The target is a PARP catalytic domain-containing protein from Aspergillaceae.

Target sequence: MFKSEWKHPKTKGKLVSIYVVKNAKNPRLKLRFHGTQRACMIGNGSLQPCDNIECYLCSILKKGFSTNHANAGSMFGAGIYSSVVSSKADIYSRNHHIRSHAHVLILCGVDAGYSVDMKAAGNPGPCDSVEGLTKAEGGQLEYPETVVYDPARIKPLGLVVYTREGWTPR

Starting nanobody binder, numbered sequentially along the chain: DVQLQESGGGLVQAGGSLRLSCAASGSIDDIINVGWWRQAPGKEREFVARIEAGEPPILADSVKGRFTISIDSAENTLALQMNRLKPEDTAVYYCYANEFGTYWGQGTQVTVSS

This is the structural model for those sequences.
Amino acid sequence: MFKSEWKHPKTKGKLVSIYVVKNAKNPRLKLRFHGTQRACMIGNGSLQPCDNIECYLCSILKKGFSTNHANAGSMFGAGIYSSVVSSKADIYSRNHHIRSHAHVLILCGVDAGYSVDMKAAGNPGPCDSVEGLTKAEGGQLEYPETVVYDPARIKPLGLVVYTREGWTPR
Amino acid sequence: DVQLQESGGGLVQAGGSLRLSCAASGSIDDIINVGWWRQAPGKEREFVARIEAGEPPILADSVKGRFTISIDSAENTLALQMNRLKPEDTAVYYCYANEFGTYWGQGTQVTVSS
Repeated sequence: MFKSEWKHPKTKGKLVSIYVVKNAKNPRLKLRFHGTQRACMIGNGSLQPCDNIECYLCSILKKGFSTNHANAGSMFGAGIYSSVVSSKADIYSRNHHIRSHAHVLILCGVDAGYSVDMKAAGNPGPCDSVEGLTKAEGGQLEYPETVVYDPARIKPLGLVVYTREGWTPR
Repeated sequence: DVQLQESGGGLVQAGGSLRLSCAASGSIDDIINVGWWRQAPGKEREFVARIEAGEPPILADSVKGRFTISIDSAENTLALQMNRLKPEDTAVYYCYANEFGTYWGQGTQVTVSS
């Protein structure tokens, strides 16, 4: 799944490990990747979430997702964004003030509910989730995006630990 | 925090061109995505264009083929080249950035006369 969903041609992710944090017992949950700011060494031999306020990854693991950092300038409004494409999520994966060779994505379960397909940026109206369509699907995106607006519809299920070919800590 | 400052707006006749610039306080090449929205009087803010790291630019259908979005790394600016302008392009144009939060410029007025 991680390797097969690495779609960006100019980057290469190499899987190191997958850790299950929660068992997804609901078969209707859709699996998605979510990239965020990591400010600790979680995934480098430890799975203990930290207490650093700058580590958004650990905050999500401990408290769940929130809309506190939702970007109002995003194409489908202020929601929680994820993707089936691991390399799309990798764009948002940031090692913040740490010297780790590893990167970490959150593997998420999404309860999509009433889902709206959107080809273009805009307000979706009443819905539980949005699927942003790609150019191949008649939309504007290069790679698909899934958006939920209720934090209860997206749950962290695991961690995907990987490296980027040719990347070194700064 | 990212600070953004637009310039290049003004009055132009229909069919004309303008080039907007947006200066950023940090390295613009390091920002997750940057782009432009616009707001005409009495309307909601409308997506115009964006550049996301590692992907081709996205433009709204209403401006595709007329507008071009680019990054000038040497000047550390985001640009919007607007050609074949129409009166319906009249709006305040806002630069934005996503860096684990939303950052907006103050806006620059573009007015297209018929």

Nothing here is measured in a lab: every structure and outcome is a computed prediction.

## Step 1: E52D, P57A, F100G

Binder Glu52 forms a salt bridge with target Lys88 and contacts Ile91 and Tyr92. Binder Pro57 grazes target Lys135, and binder Phe100 rests against target Thr36, Gln37, Tyr56 and Arg94. After these edits, is predicted binding more or less avid?

Result: Less avid, so the starting design remains the current lead. Asp52 keeps the salt bridge but loses target Tyr92, and Gly100 gives up the ring's packing. These losses probably outweigh a new backbone hydrogen bond from Ala57 to target Lys135.

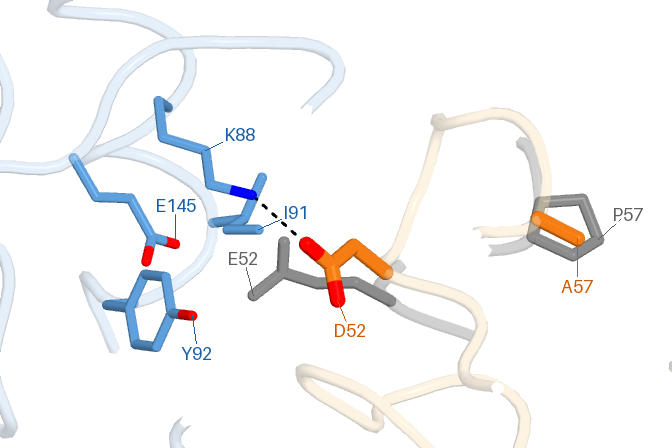
E52D and P57A with target Lys88, Ile91, Tyr92 and Glu145; old side chains are gray, new ones orange and target residues blue. In every panel, a dashed line is a polar contact in that particular model; some don't hold up in repeat predictions, and the text doesn't count them.

## Step 2: P56D, F100G

Binder Pro56, in CDR2, lies against target Glu142, while Phe100, in CDR3, covers the patch around target Tyr56. Is this variant predicted to bind more tightly than the current lead?

Result: No; modelled binding is far weaker, with no reliable placement on the target. Asp56 may repel target Glu142, compounding the loss of the ring.

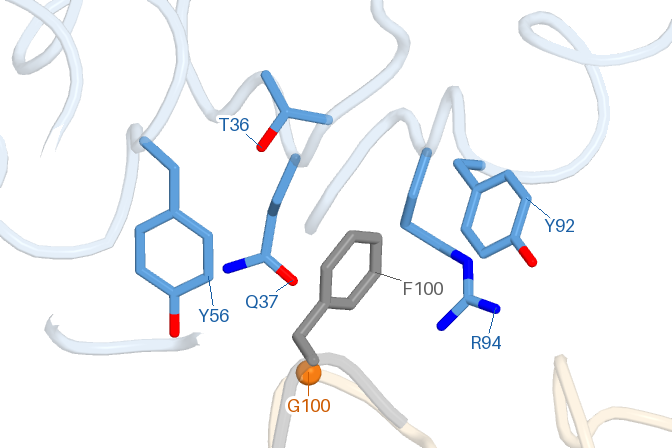
F100G laid onto the earlier pose, with target Thr36, Gln37, Tyr56 and Arg94.

## Step 3: I32Y, E55D

Binder Ile32, in CDR1, touches target Tyr92. Binder Glu55 pairs with target Lys88, hydrogen-bonds to His8 and touches Tyr143. Which is expected to bind more strongly, variant or current lead?

Result: The current lead, by far. The variant's position is uncertain, but aspartate may be too short for Glu55's partners, or tyrosine too bulky.

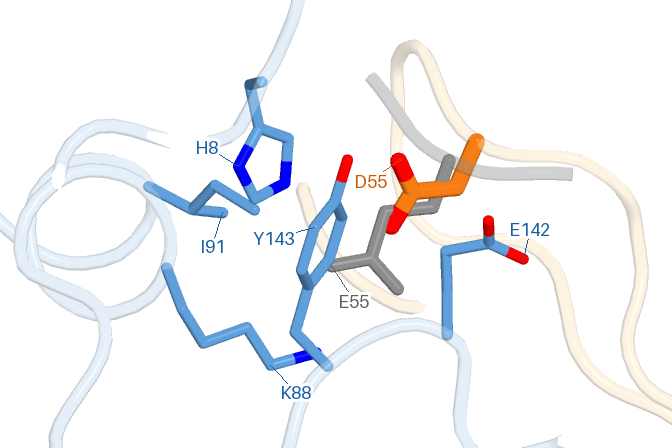
E55D laid onto the earlier pose, with target His8, Lys88 and Tyr143.

## Step 4: N33F, R50K, L59S

Binder Arg50 lies against target Met75 and forms a salt bridge with Glu145. Binder Asn33 and Leu59 only brush target Tyr92 and Gln140, respectively. Do these edits make predicted binding more or less avid?

Result: Much less avid. No dependable binding arrangement emerges, so the contacts cannot explain the drop.

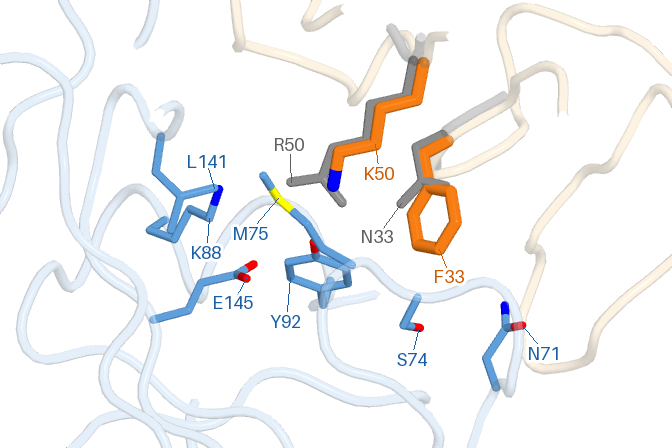
R50K and N33F with target Met75, Lys88, Tyr92 and Glu145.

## Step 5: L59F, F100W

Both edits add bulk: binder Leu59 skims target Gln140, and binder Phe100 already fits against target Tyr56 and its neighbours. Is the variant predicted to bind more tightly?

Result: No; computed binding is far weaker, and the complex is poorly defined. Tryptophan may overfill the patch, though L59F could also be responsible.

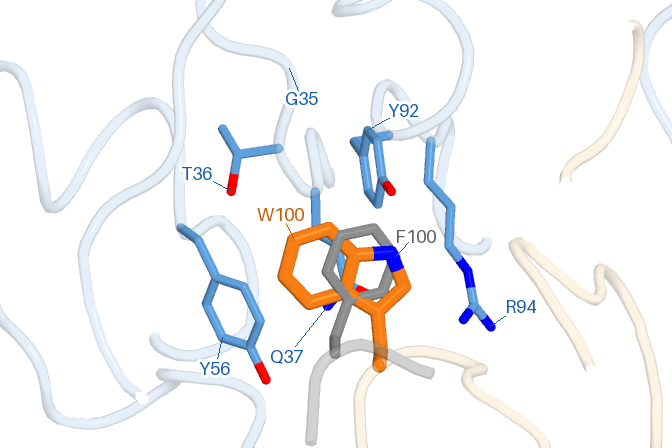
F100W with target Thr36, Gln37, Tyr56 and Arg94.

## Step 6: E55L, A97K

Binder Glu55 engages target His8 and Lys88, while binder Ala97 just reaches target Asn71. Which has the stronger predicted binding, variant or current lead?

Result: The current lead, by a wide margin; the variant finds no convincing fit. Removing an acid and adding a lysine plausibly suits this surface poorly, given the positive charges of target Lys88 and Arg94.

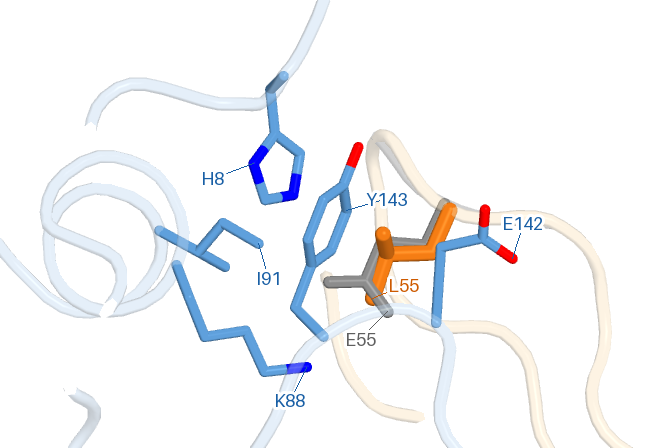
E55L laid onto the earlier pose, with target His8, Lys88 and Tyr143.

## Step 7: R50T, A53G, N98Q

Binder Arg50 contacts target Met75 and Glu145, binder Ala53 grazes target Ile91, and binder Asn98 hydrogen-bonds to target Asn71. Is modelled binding more or less avid afterwards?

Result: Less avid. Thr50 makes no consistent contact, and Gln98 bonds to target Ser74 instead of Asn71. Binder Ile32 gains packing against target Arg94, apparently too little to compensate.

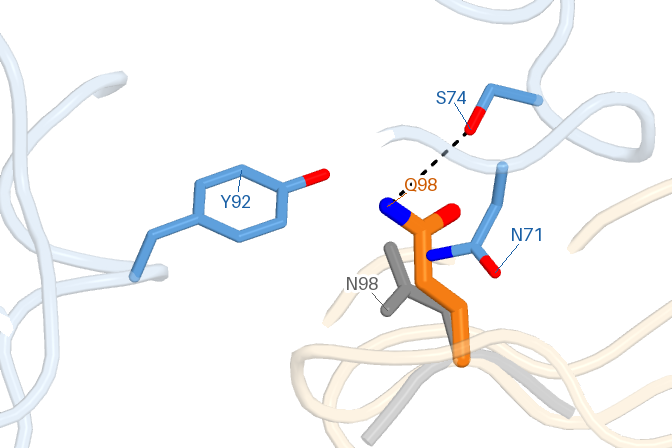
N98Q with target Asn71, Ser74 and Tyr92.

## Step 8: R50L, L59F, N98Q

Binder Arg50, beside target Met75 and Glu145, loses its charge. Binder Leu59, near target Gln140, and binder Asn98, on target Asn71, both grow. Is tighter binding predicted?

Result: No; predicted binding is much weaker, with no trustworthy view of the contacts. L59F and N98Q each recur from a weaker variant, but neither is tested alone.

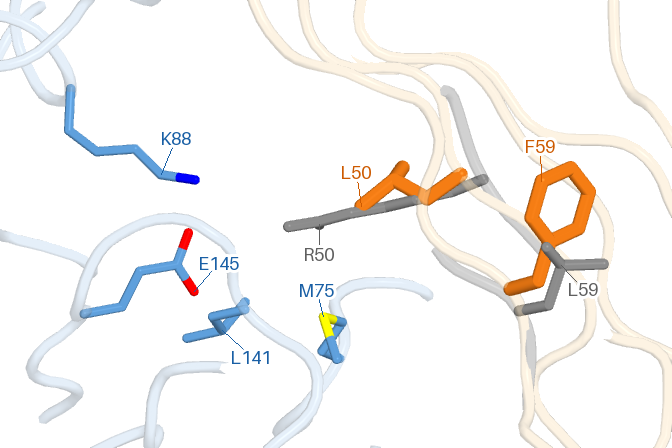
R50L and L59F with target Met75, Lys88, Leu141 and Glu145.

## Step 9: E52D, N98I

Binder Glu52 reaches target Lys88, Ile91 and Tyr92, and binder Asn98 hydrogen-bonds to target Asn71. Which is expected to bind more strongly, variant or current lead?

Result: The current lead, by a long way. The variant cannot be placed reliably. Aspartate may again fall short of target Tyr92, and isoleucine's side chain cannot hydrogen-bond.

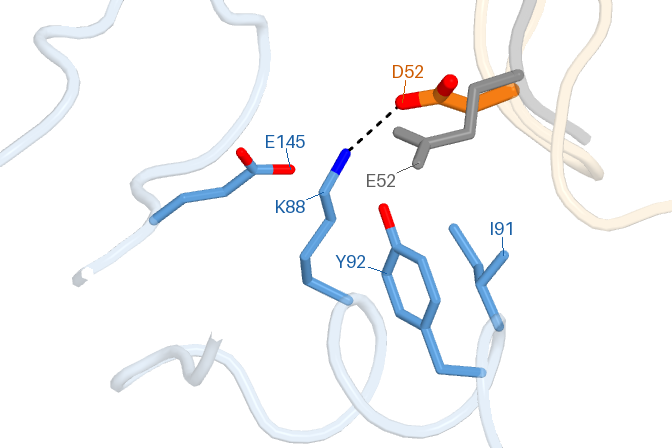
E52D with target Lys88, Ile91, Tyr92 and Glu145.

## Step 10: Y96F, F100G

Binder Tyr96 lies on target Gly73, and binder Phe100 spans target Thr36, Gln37, Tyr56 and Arg94. After these edits, is computed binding more or less avid?

Result: Less avid. Phe96 still covers target Gly73, but Gly100 merely brushes target Tyr56, and binder Asn98 loses its bond to target Asn71. The missing ring is the likelier cause, since all three F100G variants fare worse.

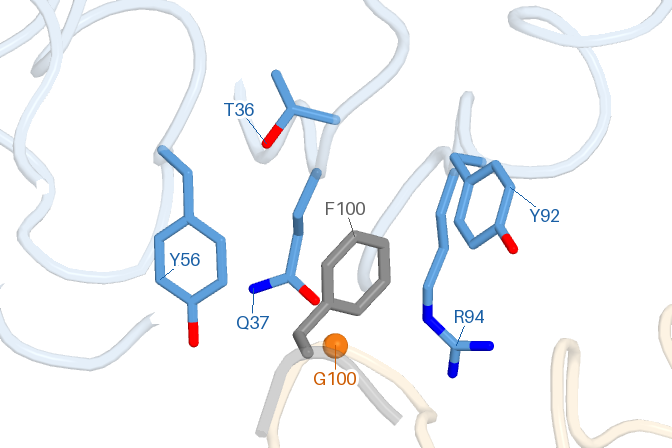
F100G with target Thr36, Gln37, Tyr56 and Arg94.

## Step 11: E52L, G54S

Binder Glu52 bonds to target Lys88 and Tyr92, touches Ile91 and sits near the like-charged Glu145. Binder Gly54 grazes target His8. Is the variant predicted to bind more tightly?

Result: Yes, and it becomes the current lead, carrying both edits forward. Leu52 still presses against target Ile91 and Tyr92, while Ser54 only skims target Lys10. Binder Ile32 and Phe47 gain packing on target Arg94 and Met75, respectively, and binder Asn98 now bonds to target Ser74.

The salt bridges of binder positions 50 and 52 disappear, as do hydrogen bonds from binder Asn98 and Thr102 to target Asn71. Leucine probably helps by preserving nonpolar contact without placing an acid near target Glu145, though G54S may contribute.

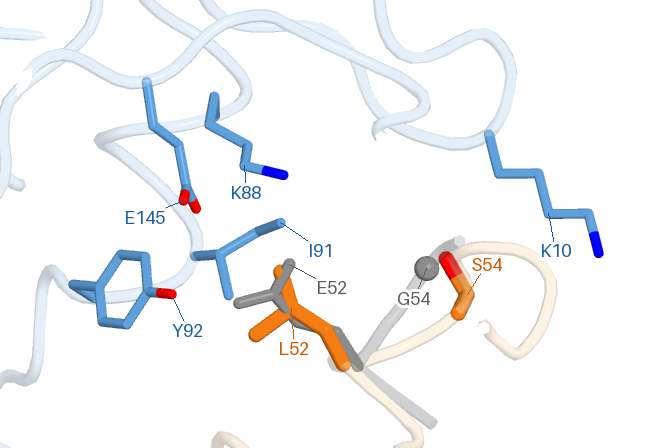
E52L and G54S with target Lys10, Lys88, Ile91, Tyr92 and Glu145.

## Step 12: P56L, N98S

Binder Pro56 rests on target Glu142, and binder Asn98 touches target Asn71 while bonding to Ser74. Which has the stronger predicted binding, variant or current lead?

Result: The current lead, by far. Leu56 adds a backbone hydrogen bond to target Glu142, and Ser98 bonds to target Asn71, but binder Gly101 loses its backbone bonds to target His69 and Asn71. The smaller serine may let CDR3 shift out of place.

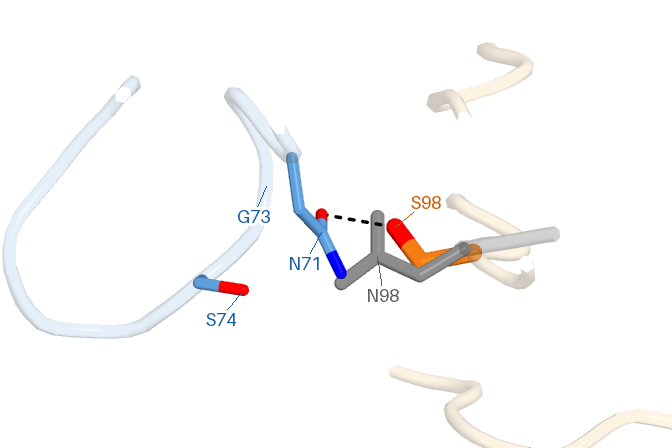
N98S with target Asn71, Gly73 and Ser74.

## Step 13: E55A, I58Y

Binder Glu55 contacts target His8, Lys88 and Ile91, and binder Ile58 nestles among target Met75, Gln140 and Leu141. Do the edits make predicted binding more or less avid?

Result: Much less avid, with no well-defined complex. Alanine cannot form a salt bridge, and tyrosine may crowd the space that isoleucine fills.

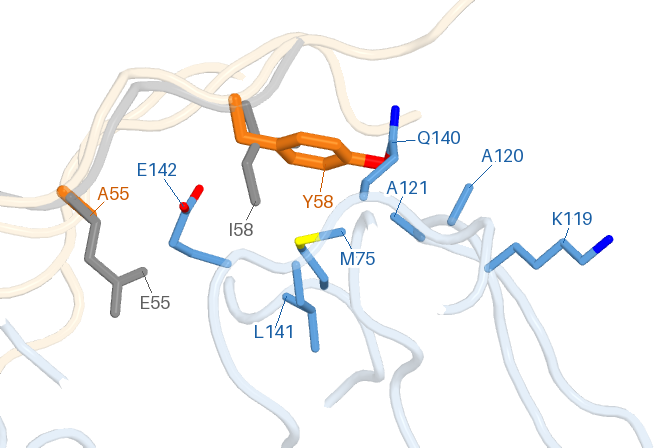
I58Y and E55A laid onto the earlier pose, with target Met75, Gln140 and Leu141.

## Step 14: N98G, F100L

Binder Asn98 contacts target Asn71 and Ser74. Binder Phe100 covers its usual patch, with its backbone bonded to target His69. Is the variant expected to bind more tightly?

Result: No; modelled binding is far weaker. Leu100 keeps target Gln37 and Tyr56 but loses Thr36, His69 and Arg94. Gly98 hardly reaches target Asn71, and binder Gly101 loses its bond there. Together, the smaller residues seem to anchor CDR3 less well.

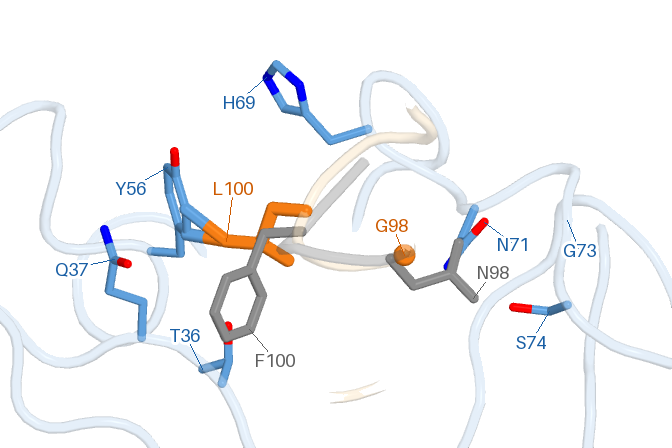
F100L and N98G with target Gln37, Tyr56, His69 and Asn71.

## Step 15: E55Y, I58F, G101D

Binder Glu55 pairs with target Lys88, and binder Ile58 sits against target Met75. The backbone of binder Gly101 bonds to target His69 and Asn71. Which is predicted to bind more strongly, variant or current lead?

Result: The current lead, by a large margin. The variant's placement is unreliable. The lost acid, the added bulk or a distorted CDR3 backbone could each be the cause.

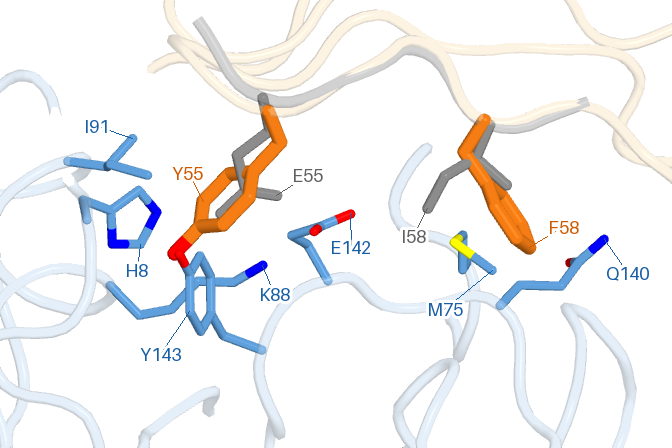
E55Y and I58F laid onto the earlier pose, with target His8, Met75, Lys88 and Gln140.

## Step 16: D30G, S54T, Y96G

Binder Asp30 forms a salt bridge with target Arg170 and a backbone bond to Arg94. Binder Ser54 brushes target Lys10, and binder Tyr96 covers target Gly73. Is computed binding more or less avid afterwards?

Result: Much less avid, and no credible fit emerges. The glycines remove a charge and an aromatic surface, and may also loosen the loops.

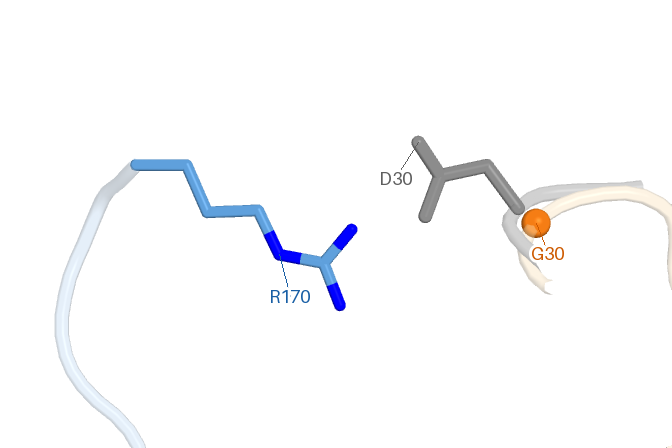
D30G laid onto the earlier pose, with target Arg170.

## Step 17: N33D, S54G, P56N

Binder Asn33 has no consistent target contact, binder Ser54 grazes target Lys10, and binder Pro56 leans on target Glu142. Is the variant predicted to bind more tightly?

Result: Yes, and it becomes the current lead with all three edits. Asn56 hydrogen-bonds to target Glu142 through both backbone and side chain, and binder Leu52 gains packing on target Lys88, although binder Glu55 now sits near the like-charged target Glu142. Asp33 and Gly54 only brush target Ser74 and His8, respectively. The new bonds plausibly explain the gain, but no edit is isolated.

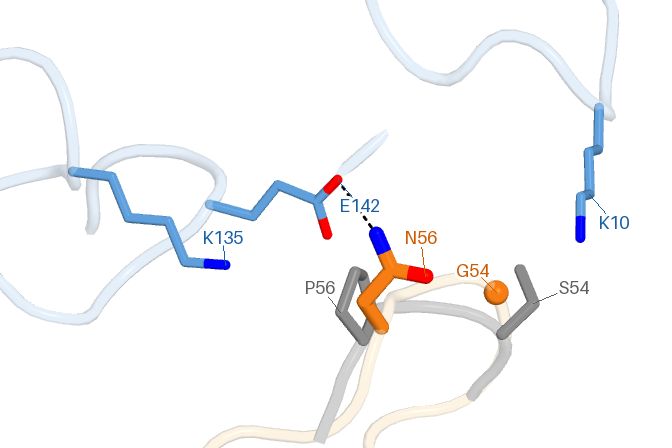
P56N and S54G with target Lys10, Lys135 and Glu142.

## What the predictions favor

The step 17 design is the best overall, with a confidently modelled interface and far stronger predicted binding than the start. It carries N33D, E52L and P56N, with position 54 back to glycine.

Final sequence: DVQLQESGGGLVQAGGSLRLSCAASGSIDDIIDVGWWRQAPGKEREFVARILAGENPILADSVKGRFTISIDSAENTLALQMNRLKPEDTAVYYCYANEFGTYWGQGTQVTVSS

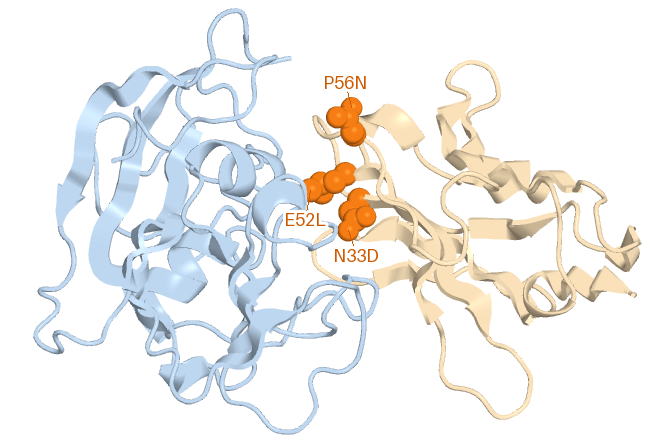
The final complex, target pale blue and binder pale orange, with side chains that differ from the start as orange spheres.

In the binder's CDR2, the predictions favor nonpolar Leu52 against target Ile91 and Tyr92, a long acid at 55 for target Lys88 and His8, and a neutral hydrogen-bonding residue at 56 for target Glu142. Binder Arg50 and Ile58, with framework Phe47, supply packing around target Met75.

In CDR3, they favor phenylalanine at 100 for the patch around target Tyr56 and Arg94, with Asn98, Gly101 and Thr102 bonding along the target loop from His69 to Ser74. The binder's aromatic Trp37, Tyr96 and Trp104 surround target Gly73, while its Ile32 and Glu99 engage target Arg94.

Because edits always come in groups, the cautions are inferences. The predictions disfavor shrinking or enlarging binder Phe100, replacing Arg50, Glu55 or Asn98, putting aspartate at 52, and putting an aromatic ring at 58.